Mutations in a minibinder designed against a DUF35 domain-containing protein

The target was a DUF35 domain-containing protein from Alphaproteobacteria.

Target sequence: MKISKKIELNYNISFGKMSKWLTGLTEGFALALKCSLCEKVSFPPQKICTCGSYKNSWIKLSGVAEIVTITSGLDGNYGLVKFEGASTLTVVKLNNFKGTETFGKILKSSSQNPSIIITPTEVK

Starting binder sequence: GRSLSRLELVALFIDDGVLTLIFRDRNGNIFTFEFPLSPEARRASAILTVDSDNAEEDFEILEEALRRAARSGDPDLDDLADLLSRLAQ

The two are predicted to dock like this:
Amino acid sequence: MKISKKIELNYNISFGKMSKWLTGLTEGFALALKCSLCEKVSFPPQKICTCGSYKNSWIKLSGVAEIVTITSGLDGNYGLVKFEGASTLTVVKLNNFKGTETFGKILKSSSQNPSIIITPTEVK
Amino acid sequence: GRSLSRLELVALFIDDGVLTLIFRDRNGNIFTFEFPLSPEARRASAILTVDSDNAEEDFEILEEALRRAARSGDPDLDDLADLLSRLAQ
């Protein structure tokens, strides 16, 4: 059974470590976390690795991503992609894709309404 | 009452200023949190979606846990994601 409700919360949520990641998105950077124990690279960054470790360091990915799947949403086109250097797949917003492209490059997102956005690119 | 099993974070993404966290328990039940982000926000609202065999009870457990986190102080997103992954203990 599926229940979905809006919950009004009376507190501010700060960004914590995510502040660096979100600032990176507005500057067009793909900042990821690399686990110090198992070396898995998460993008979006995950503070706790699937191996259970909390020890990690920031790394900057190239920002190039290979398209795995494209889908249409109510608010535009989205993709499931693999960023170069990442161990995980990433959901992104697609900018200016025709549907035949296999690669994209990260774009700067809005500082007011951040998104992970890619645009078509030719990979060398 | 019912206690949720430890939740695994299976997706984290951000689109148009809304951060989405998707968790799964060991039985394959799905729990989705959507948090609108704003640098100027004084109050937040979240959308909690529970797709489980015991959705009403699971929703109540997760809503109470989220509200307890709010009462203890202003959490950050790192702490909130970690807290939510542990709330089924």

All structures and binding outcomes described here were computed, not measured.

Trial 1 made Leu66Phe in the binder's first helix, where leucine packed against target Leu9. The variant ranked worse than the starting sequence, which remained the working design. Phenylalanine still touched Leu9, but a backbone hydrogen bond to target Pro114 and a contact with target Met1 were lost elsewhere, suggesting that the larger ring disturbed the overall fit.

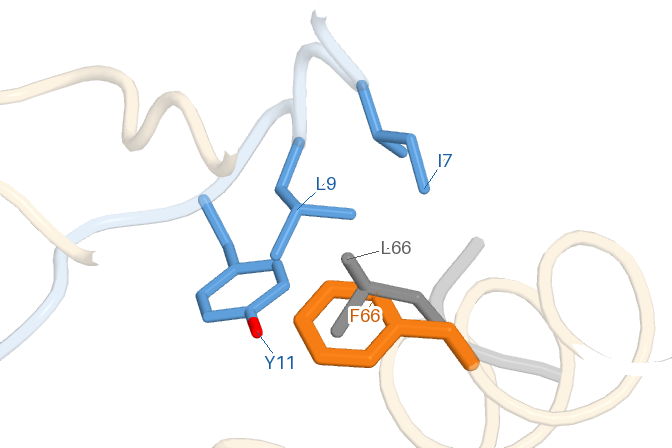
Leu66Phe beside target Ile7, Leu9 and Tyr11, with the old side chain in gray, the new one in orange and target residues in blue. Dashes in these pictures mark polar contacts in a single prediction; only those that persist from model to model count as bonds in the text.

Trial 2 combined three loop mutations, Asp16Thr, Ala41Asn and Asp74His. The backbone of Asp16 bonded to target Pro114 and Ser115, while the other two residues grazed target Asn12. Computed binding went down. Thr16 kept only the Ser115 bond, and neither Asn41 nor His74 held a lasting contact, losses that may together explain the decline.

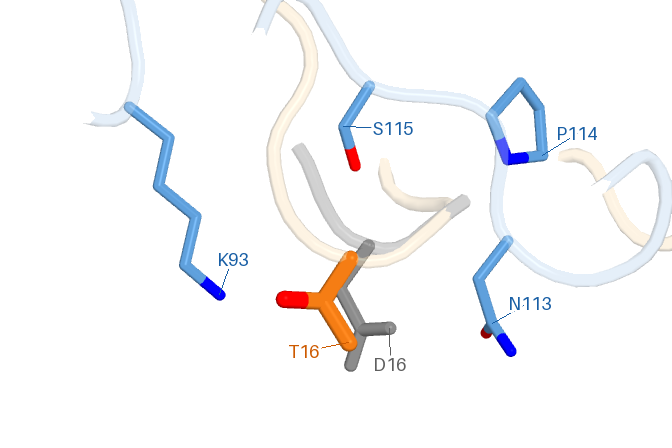
Asp16Thr near target Asn113, Pro114 and Ser115.

Trial 3 introduced Leu19Ile in strand 2, Leu48Phe in strand 4 and Leu66Ala in helix 1. These leucines had, respectively, brushed target Trp21 and rested against target Ile7 and Leu9. The set was expected to hurt. Phe48 preserved its contacts, but Ile19 had none and Ala66 scarcely reached Leu9, possibly leaving a hydrophobic gap.

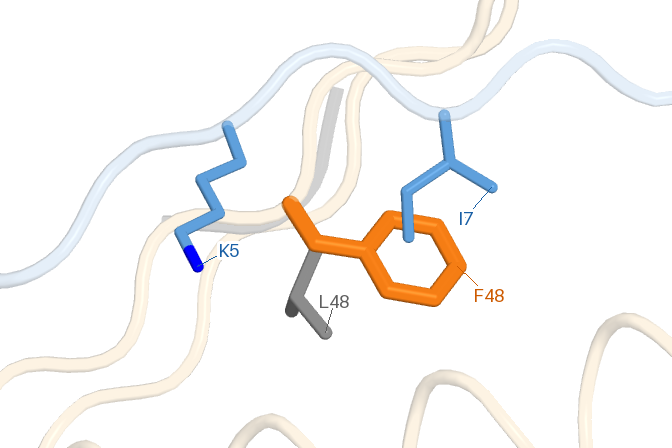
Leu48Phe beside target Lys5 and Ile7.

Trial 4 tested Leu37Ile in a loop, Arg43His in strand 4 and Asp79Glu in helix 2. Leu37 touched target Phe15, Arg43 lay loosely along target Asn10 to Asn12, and Asp79 formed a salt bridge with target Lys47. Computed binding was essentially unchanged, and the mutations were not kept. Ile37 additionally reached target Leu22 while Glu79 lost the salt bridge, so gains and losses may have cancelled.

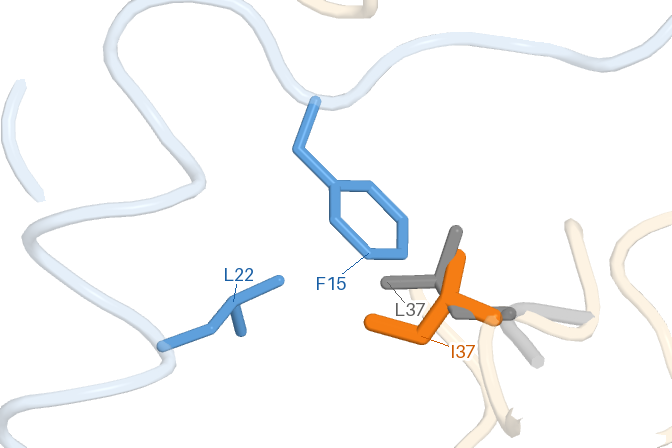
Leu37Ile with target Phe15 and Leu22.

Trial 5 made Phe35Met, Ala46Ser, Phe59Leu and Asp78Ala. In the strands, Phe35 touched target Ile13 and Ala46 paired with the backbone of target Ile7. In the helices, Phe59 covered target Ile3, Lys5 and Ile7, and Asp78 bonded to the backbone of target Lys17. The variant ranked far worse. It could not be placed reliably on the target, so no particular contact could be blamed.

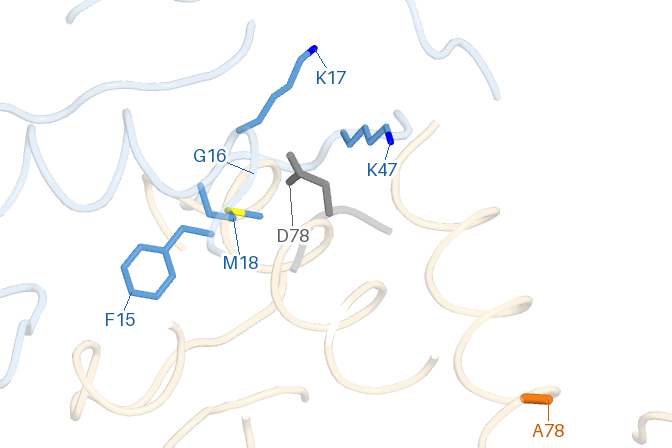
Asp78Ala, laid onto the earlier design's pose, near target Lys17, Met18 and Lys47.

Trial 6 combined Phe13Ser in strand 1, Ala44Lys in strand 4, Phe59Ile in helix 1 and Pro75Ile in a loop. Phe13 had touched target Val91, Ala44 had paired with target Leu9 and Tyr11, Phe59 had covered the target's N-terminal strand, and Pro75 had met target Tyr11 and Ser14. Predicted to bind better, this became the working design. Lys44 lay against Tyr11 and bonded to its backbone, and Ile75 added a backbone bond to target Asn12. Ile59 covered target Ile3 to Lys5, while Ser13 made little contact. Closer pairing around target Tyr11 and Asn12 plausibly contributed, although this trial could not separate the four mutations.

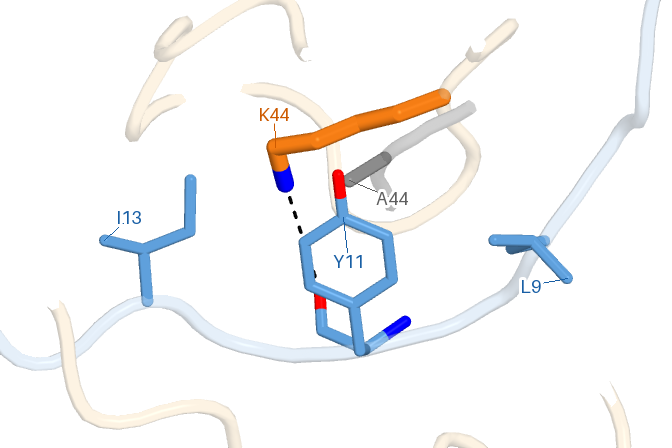
Ala44Lys beside target Leu9, Tyr11 and Ile13.

Trial 7 introduced Ile14Arg, Pro36Ala, Asp51Lys and Leu77Ile. Ile14, in strand 1, sat among target Trp21 and Pro114 to Ile116, and Leu77, in helix 2, among target Ile13, Phe15 and Met18. Pro36 grazed target Tyr11, and Asp51 touched target Lys2. Computed binding went down sharply. The binder shifted, Arg14 held only a backbone bond to Pro114, and Ile77 lost contact. Adding charge at one hydrophobic site and changing shape at another may have dislodged it.

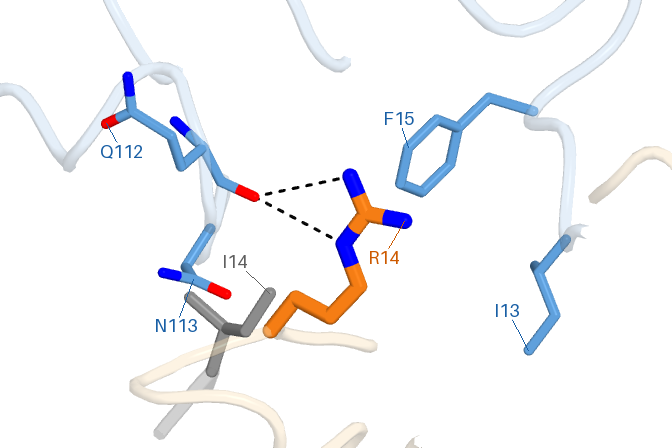
Ile14Arg near target Ile13, Phe15, Gln112 and Asn113, with the old binder laid onto the new pose.

Trial 8 made Ala46Ser and three helical mutations, Arg67Ser, Asp78His and Ala81Glu. The first three positions bonded to the target backbone, Ala46 at Ile7, Arg67 at Glu8, and Asp78 at Lys17 and Met18, while Ala81 hardly reached target Gln46. The combination ranked worse. Glu81 gained bonds to the backbone of target Lys47 and Ile48, but these apparently did not offset the bonds lost at binder positions 67 and 78.

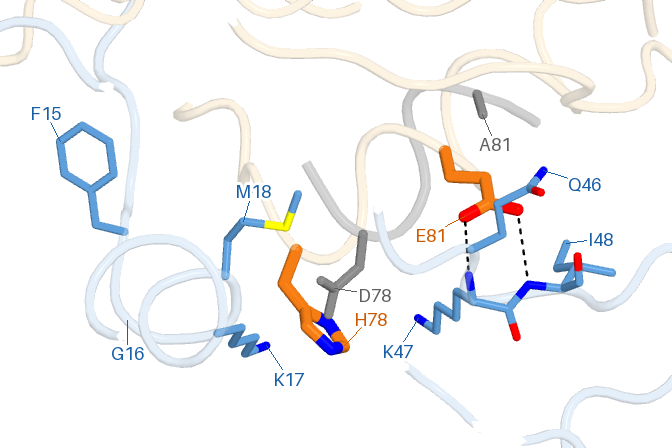
Asp78His and Ala81Glu near target Lys17, Met18, Lys47 and Ile48.

Trial 9 was the single reversion Ile75Pro, at a loop residue that touched target Tyr11 and paired with target Asn12 and Ser14. It was predicted to bind worse. Of those contacts, only the Ser14 bond survived. Proline lacks an amide hydrogen and restricts the backbone, which probably explained why isoleucine suited this position better.

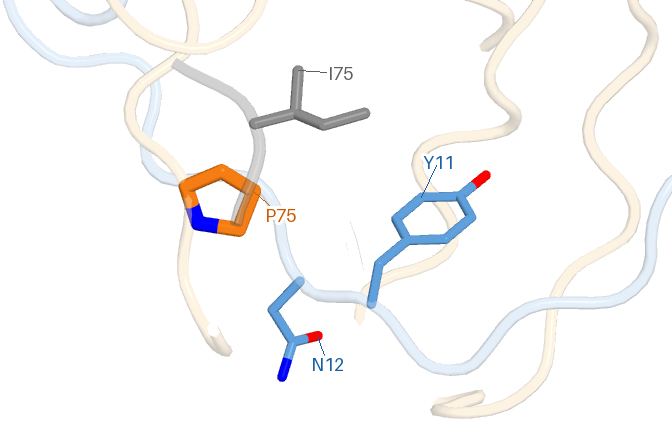
Ile75Pro beside target Tyr11 and Asn12.

Trial 10 made Ile47Glu in strand 4, where isoleucine only skimmed target Lys5. Computed binding went up, and the mutation joined the working design. Glu47 lay against target Lys6, where a negative charge was likely favorable, though no salt bridge was seen. Farther away, binder Arg6, Leu9 and Val10 gained contacts with target Thr50, Pro44 and Val91, respectively, while binder Leu12 and Ile14 lost some packing.

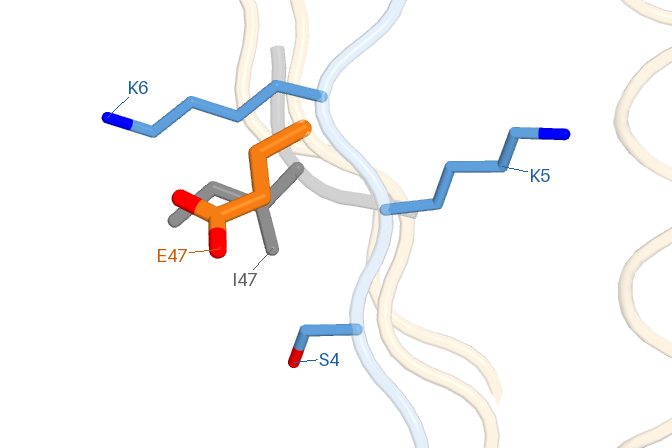
Ile47Glu with target Ser4, Lys5 and Lys6.

Trial 11 combined Arg24Asn, Leu48Phe and Leu77Phe. Arg24, in strand 2, touched target Leu80, Leu48 touched target Ile7, and Leu77 occupied the patch formed by target Ile13, Phe15 and Met18. Together the mutations were expected to hurt. Both phenylalanines kept the leucines' partners, but Asn24 made no stable contact, and the recent gains at binder positions 6, 9 and 10 disappeared. Either these losses or the added bulk could have been responsible.

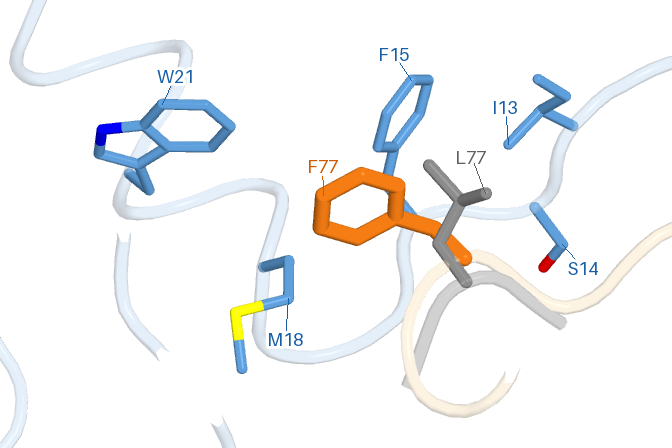
Leu77Phe among target Ile13, Phe15, Met18 and Trp21.

Trial 12 tested Leu77Phe with Glu8Asp, Pro36Trp and Leu66Ile. Leu77 sat in the same patch, binder Glu8 brushed target Thr88, the Pro36 backbone bonded to target Tyr11, and Leu66 rested on target Leu9. This variant was predicted to bind far worse. Phe77 additionally reached target Trp21 and Trp36 kept its bond, but Asp8 lost contact and Ile66 retained little. Looser packing at position 66 may have contributed.

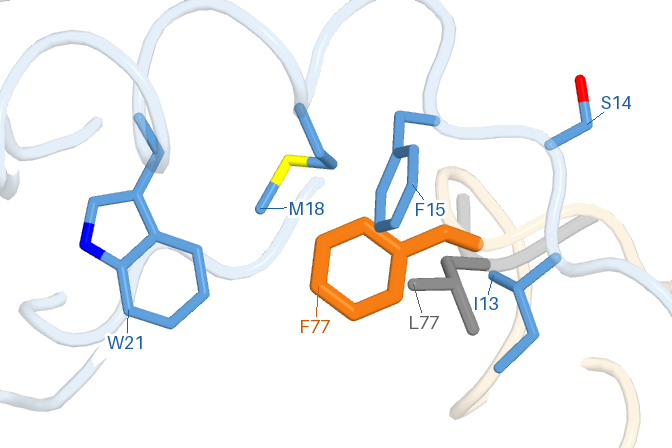
Leu77Phe with target Ile13 to Phe15, Met18 and Trp21.

Trial 13 introduced Ile14Thr, Leu66Phe and Arg86Leu. Ile14 lay against target Phe15 and Pro114, Leu66 against target Leu9, and Arg86, in helix 2, just reached target Ile48. A large drop in computed binding followed. Thr14 bonded to Pro114 but left Phe15, Phe66 spread onto target Ile7 and Tyr11, and Leu86 had no lasting partner. Binder Asp15 also approached target Asp75, so charge repulsion may have compounded the loss of hydrophobic contact.

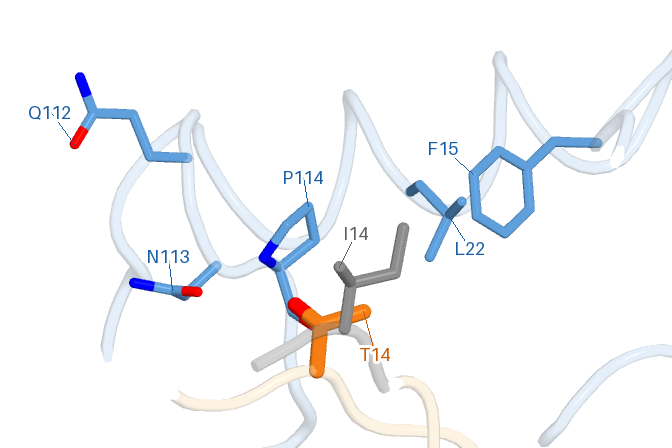
Ile14Thr near target Phe15, Asn113 and Pro114.

Trial 14 made Lys44Tyr alone. This strand 4 lysine paired with target Leu9, lay along target Tyr11 and bonded to the Tyr11 backbone. The variant ranked far worse. Tyrosine kept the pairing and packing and added target Ile13, but lost the Tyr11 bond, and contacts at binder positions 6, 9 and 10 also lapsed. A flexible side chain able to reach the target backbone seemed more valuable here than extra aromatic surface.

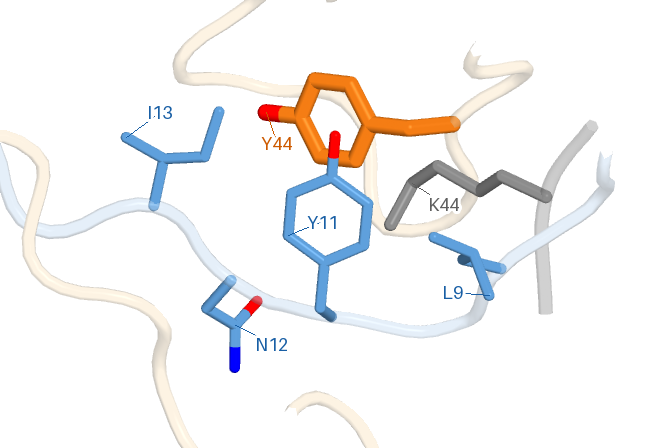
Lys44Tyr beside target Leu9, Tyr11 and Ile13.

Trial 15 placed Glu63Pro in helix 1, where glutamate touched target Ile7 and formed a salt bridge with target Lys5. The mutation was expected to hurt. Pro63 retained only the Ile7 contact. Loss of the charge pair and proline's tendency to distort helices were both plausible causes.

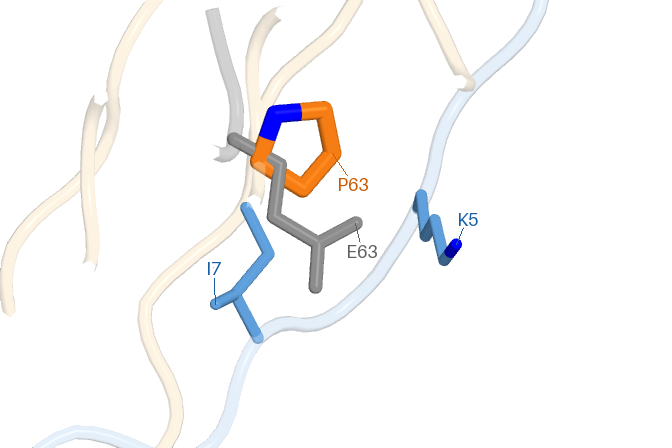
Glu63Pro near target Lys5 and Ile7, with the old binder laid onto the new pose.

Trial 16 combined the loop mutations Ala70Asp and Gly73Pro with Asp78Glu in helix 2. Ala70 touched target Leu9, Gly73 paired with target Asn12, and Asp78 contacted target Gly16, Lys17 and Lys47. The variant ranked better and became the working design. Both loop positions largely withdrew from the target, whereas Glu78 kept the bond to the Lys17 backbone and now packed against target Met18. Its longer reach may have helped, as may a new bond from binder Arg6 to the backbone of target Ile48, but no mutation was tested alone.

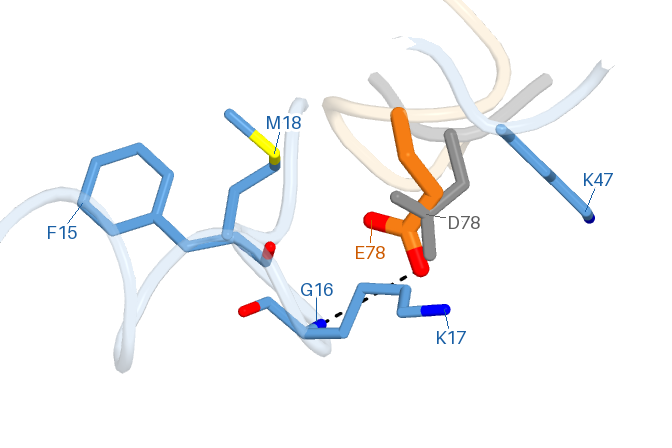
Asp78Glu among target Gly16, Lys17, Met18 and Lys47.

Trial 17 made Thr49Asp, Ile59Gln and Leu77Ile. Thr49, in strand 4, bonded to target Ser4, Ile59 covered target Ile3 to Lys5, and Leu77 filled the patch around target Phe15. Computed binding fell steeply, and no dependable bound arrangement emerged. With no contacts to inspect, the cause remained uncertain, although Leu77Ile had also accompanied the large decline in trial 7.

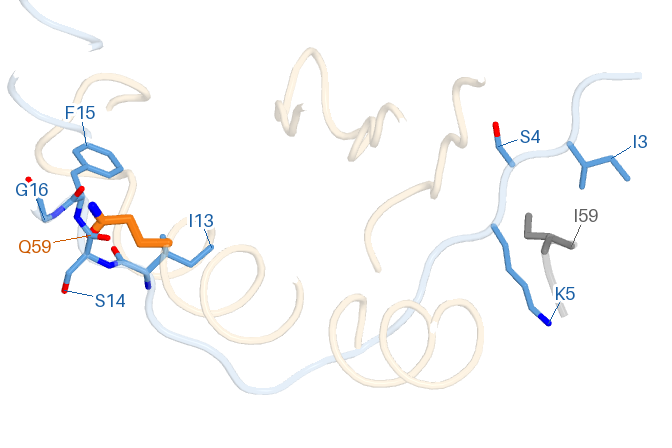
Ile59Gln, laid onto the earlier design's pose, with target residues including Ile3, Ser4 and Lys5.

Trial 18 introduced Val10Phe, Ser13Phe, Asp74Thr and Glu78Asp. In strand 1, Val10 paired with target Val91 and Ser13 touched target Ser115, while Asp74 bonded to target Asn12 and Glu78 to the backbone of target Lys17. The set was expected to hurt greatly. Phe10 added contacts with target Leu80 and Leu89, and Phe13 still met Ser115. However, Thr74 and Asp78 both lost their hydrogen bonds, which perhaps outweighed the added packing.

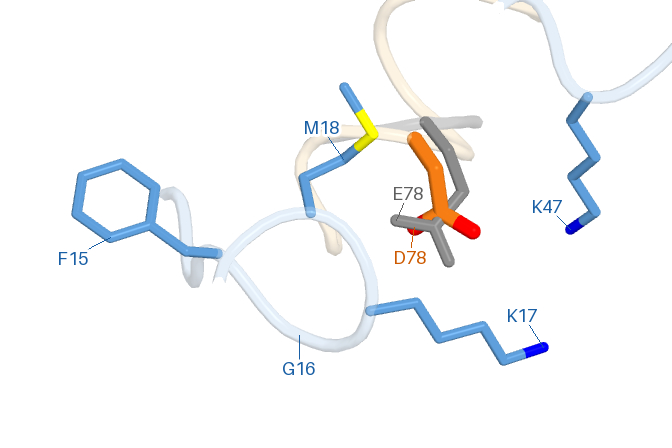
Glu78Asp near target Lys17, Met18 and Lys47.

Trial 19 tested Asp51Glu in strand 4 with Glu56Gln, Ile59Tyr and Leu66Lys in helix 1. The first three positions together covered target Met1 to Lys5, and Leu66 met target Leu9. The variant was predicted to bind far worse, and its placement on the target was too uncertain to define contacts. A charge facing Leu9 and a bulky polar ring facing Ile3 were possible causes.

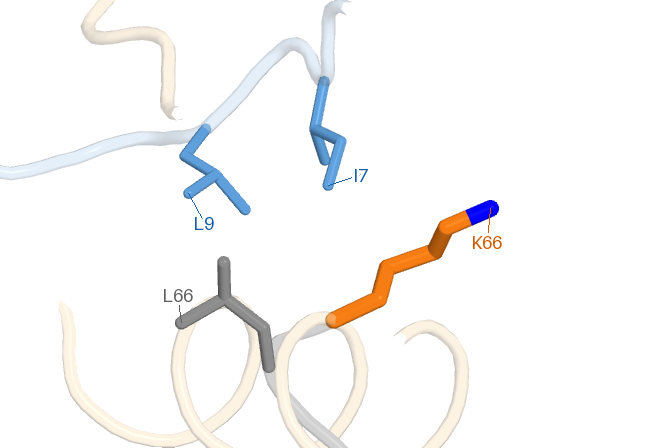
Leu66Lys, laid onto the earlier design's pose, beside target Ile7 and Leu9.

The working design from trial 16 was the best overall and ranked far better than the start. It carried Phe13Ser, Ala44Lys, Ile47Glu, Phe59Ile, Ala70Asp, Gly73Pro, Pro75Ile and Asp78Glu.

Final binder sequence: GRSLSRLELVALSIDDGVLTLIFRDRNGNIFTFEFPLSPEARRKSAELTVDSDNAEEDIEILEEALRRADRSPDIDLEDLADLLSRLAQ

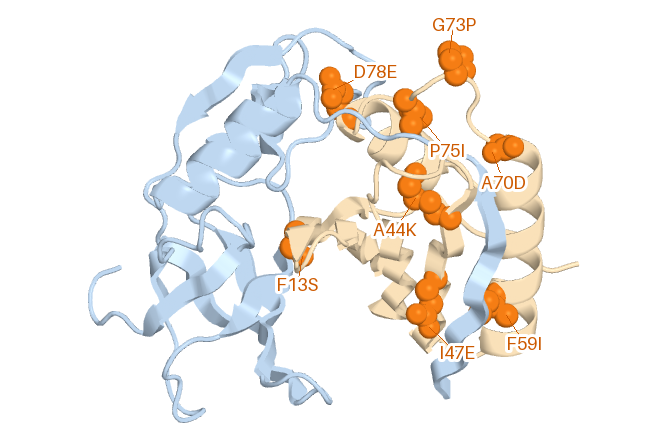
The final complex, with the target in pale blue, the binder in pale orange and side chains that differ from the start as orange spheres.

Overall, the predictions favored a binder that followed the target's extended N-terminal segment through backbone hydrogen bonds, with binder positions 42 to 52 pairing along target Met1 to Tyr11, and positions 75 and 77 continuing to target Asn12 and Ser14. Single mutations gave the clearest side-chain preferences: lysine over tyrosine at 44 beside target Tyr11, isoleucine over proline at 75, leucine over phenylalanine at 66 against target Leu9, and glutamates at 47 and 63 beside target Lys6 and Lys5.

Less directly, predictions for combined mutations favored aliphatic side chains on the hydrophobic patches, namely Ile14 and Leu77 around target Phe15 and Ile59 over target Ile3, together with Glu78 reaching the backbone of target Lys17. They disfavored polar or charged replacements at those hydrophobic positions, proline at 63 or 75, and larger aromatic residues that added surface at the expense of hydrogen bonds.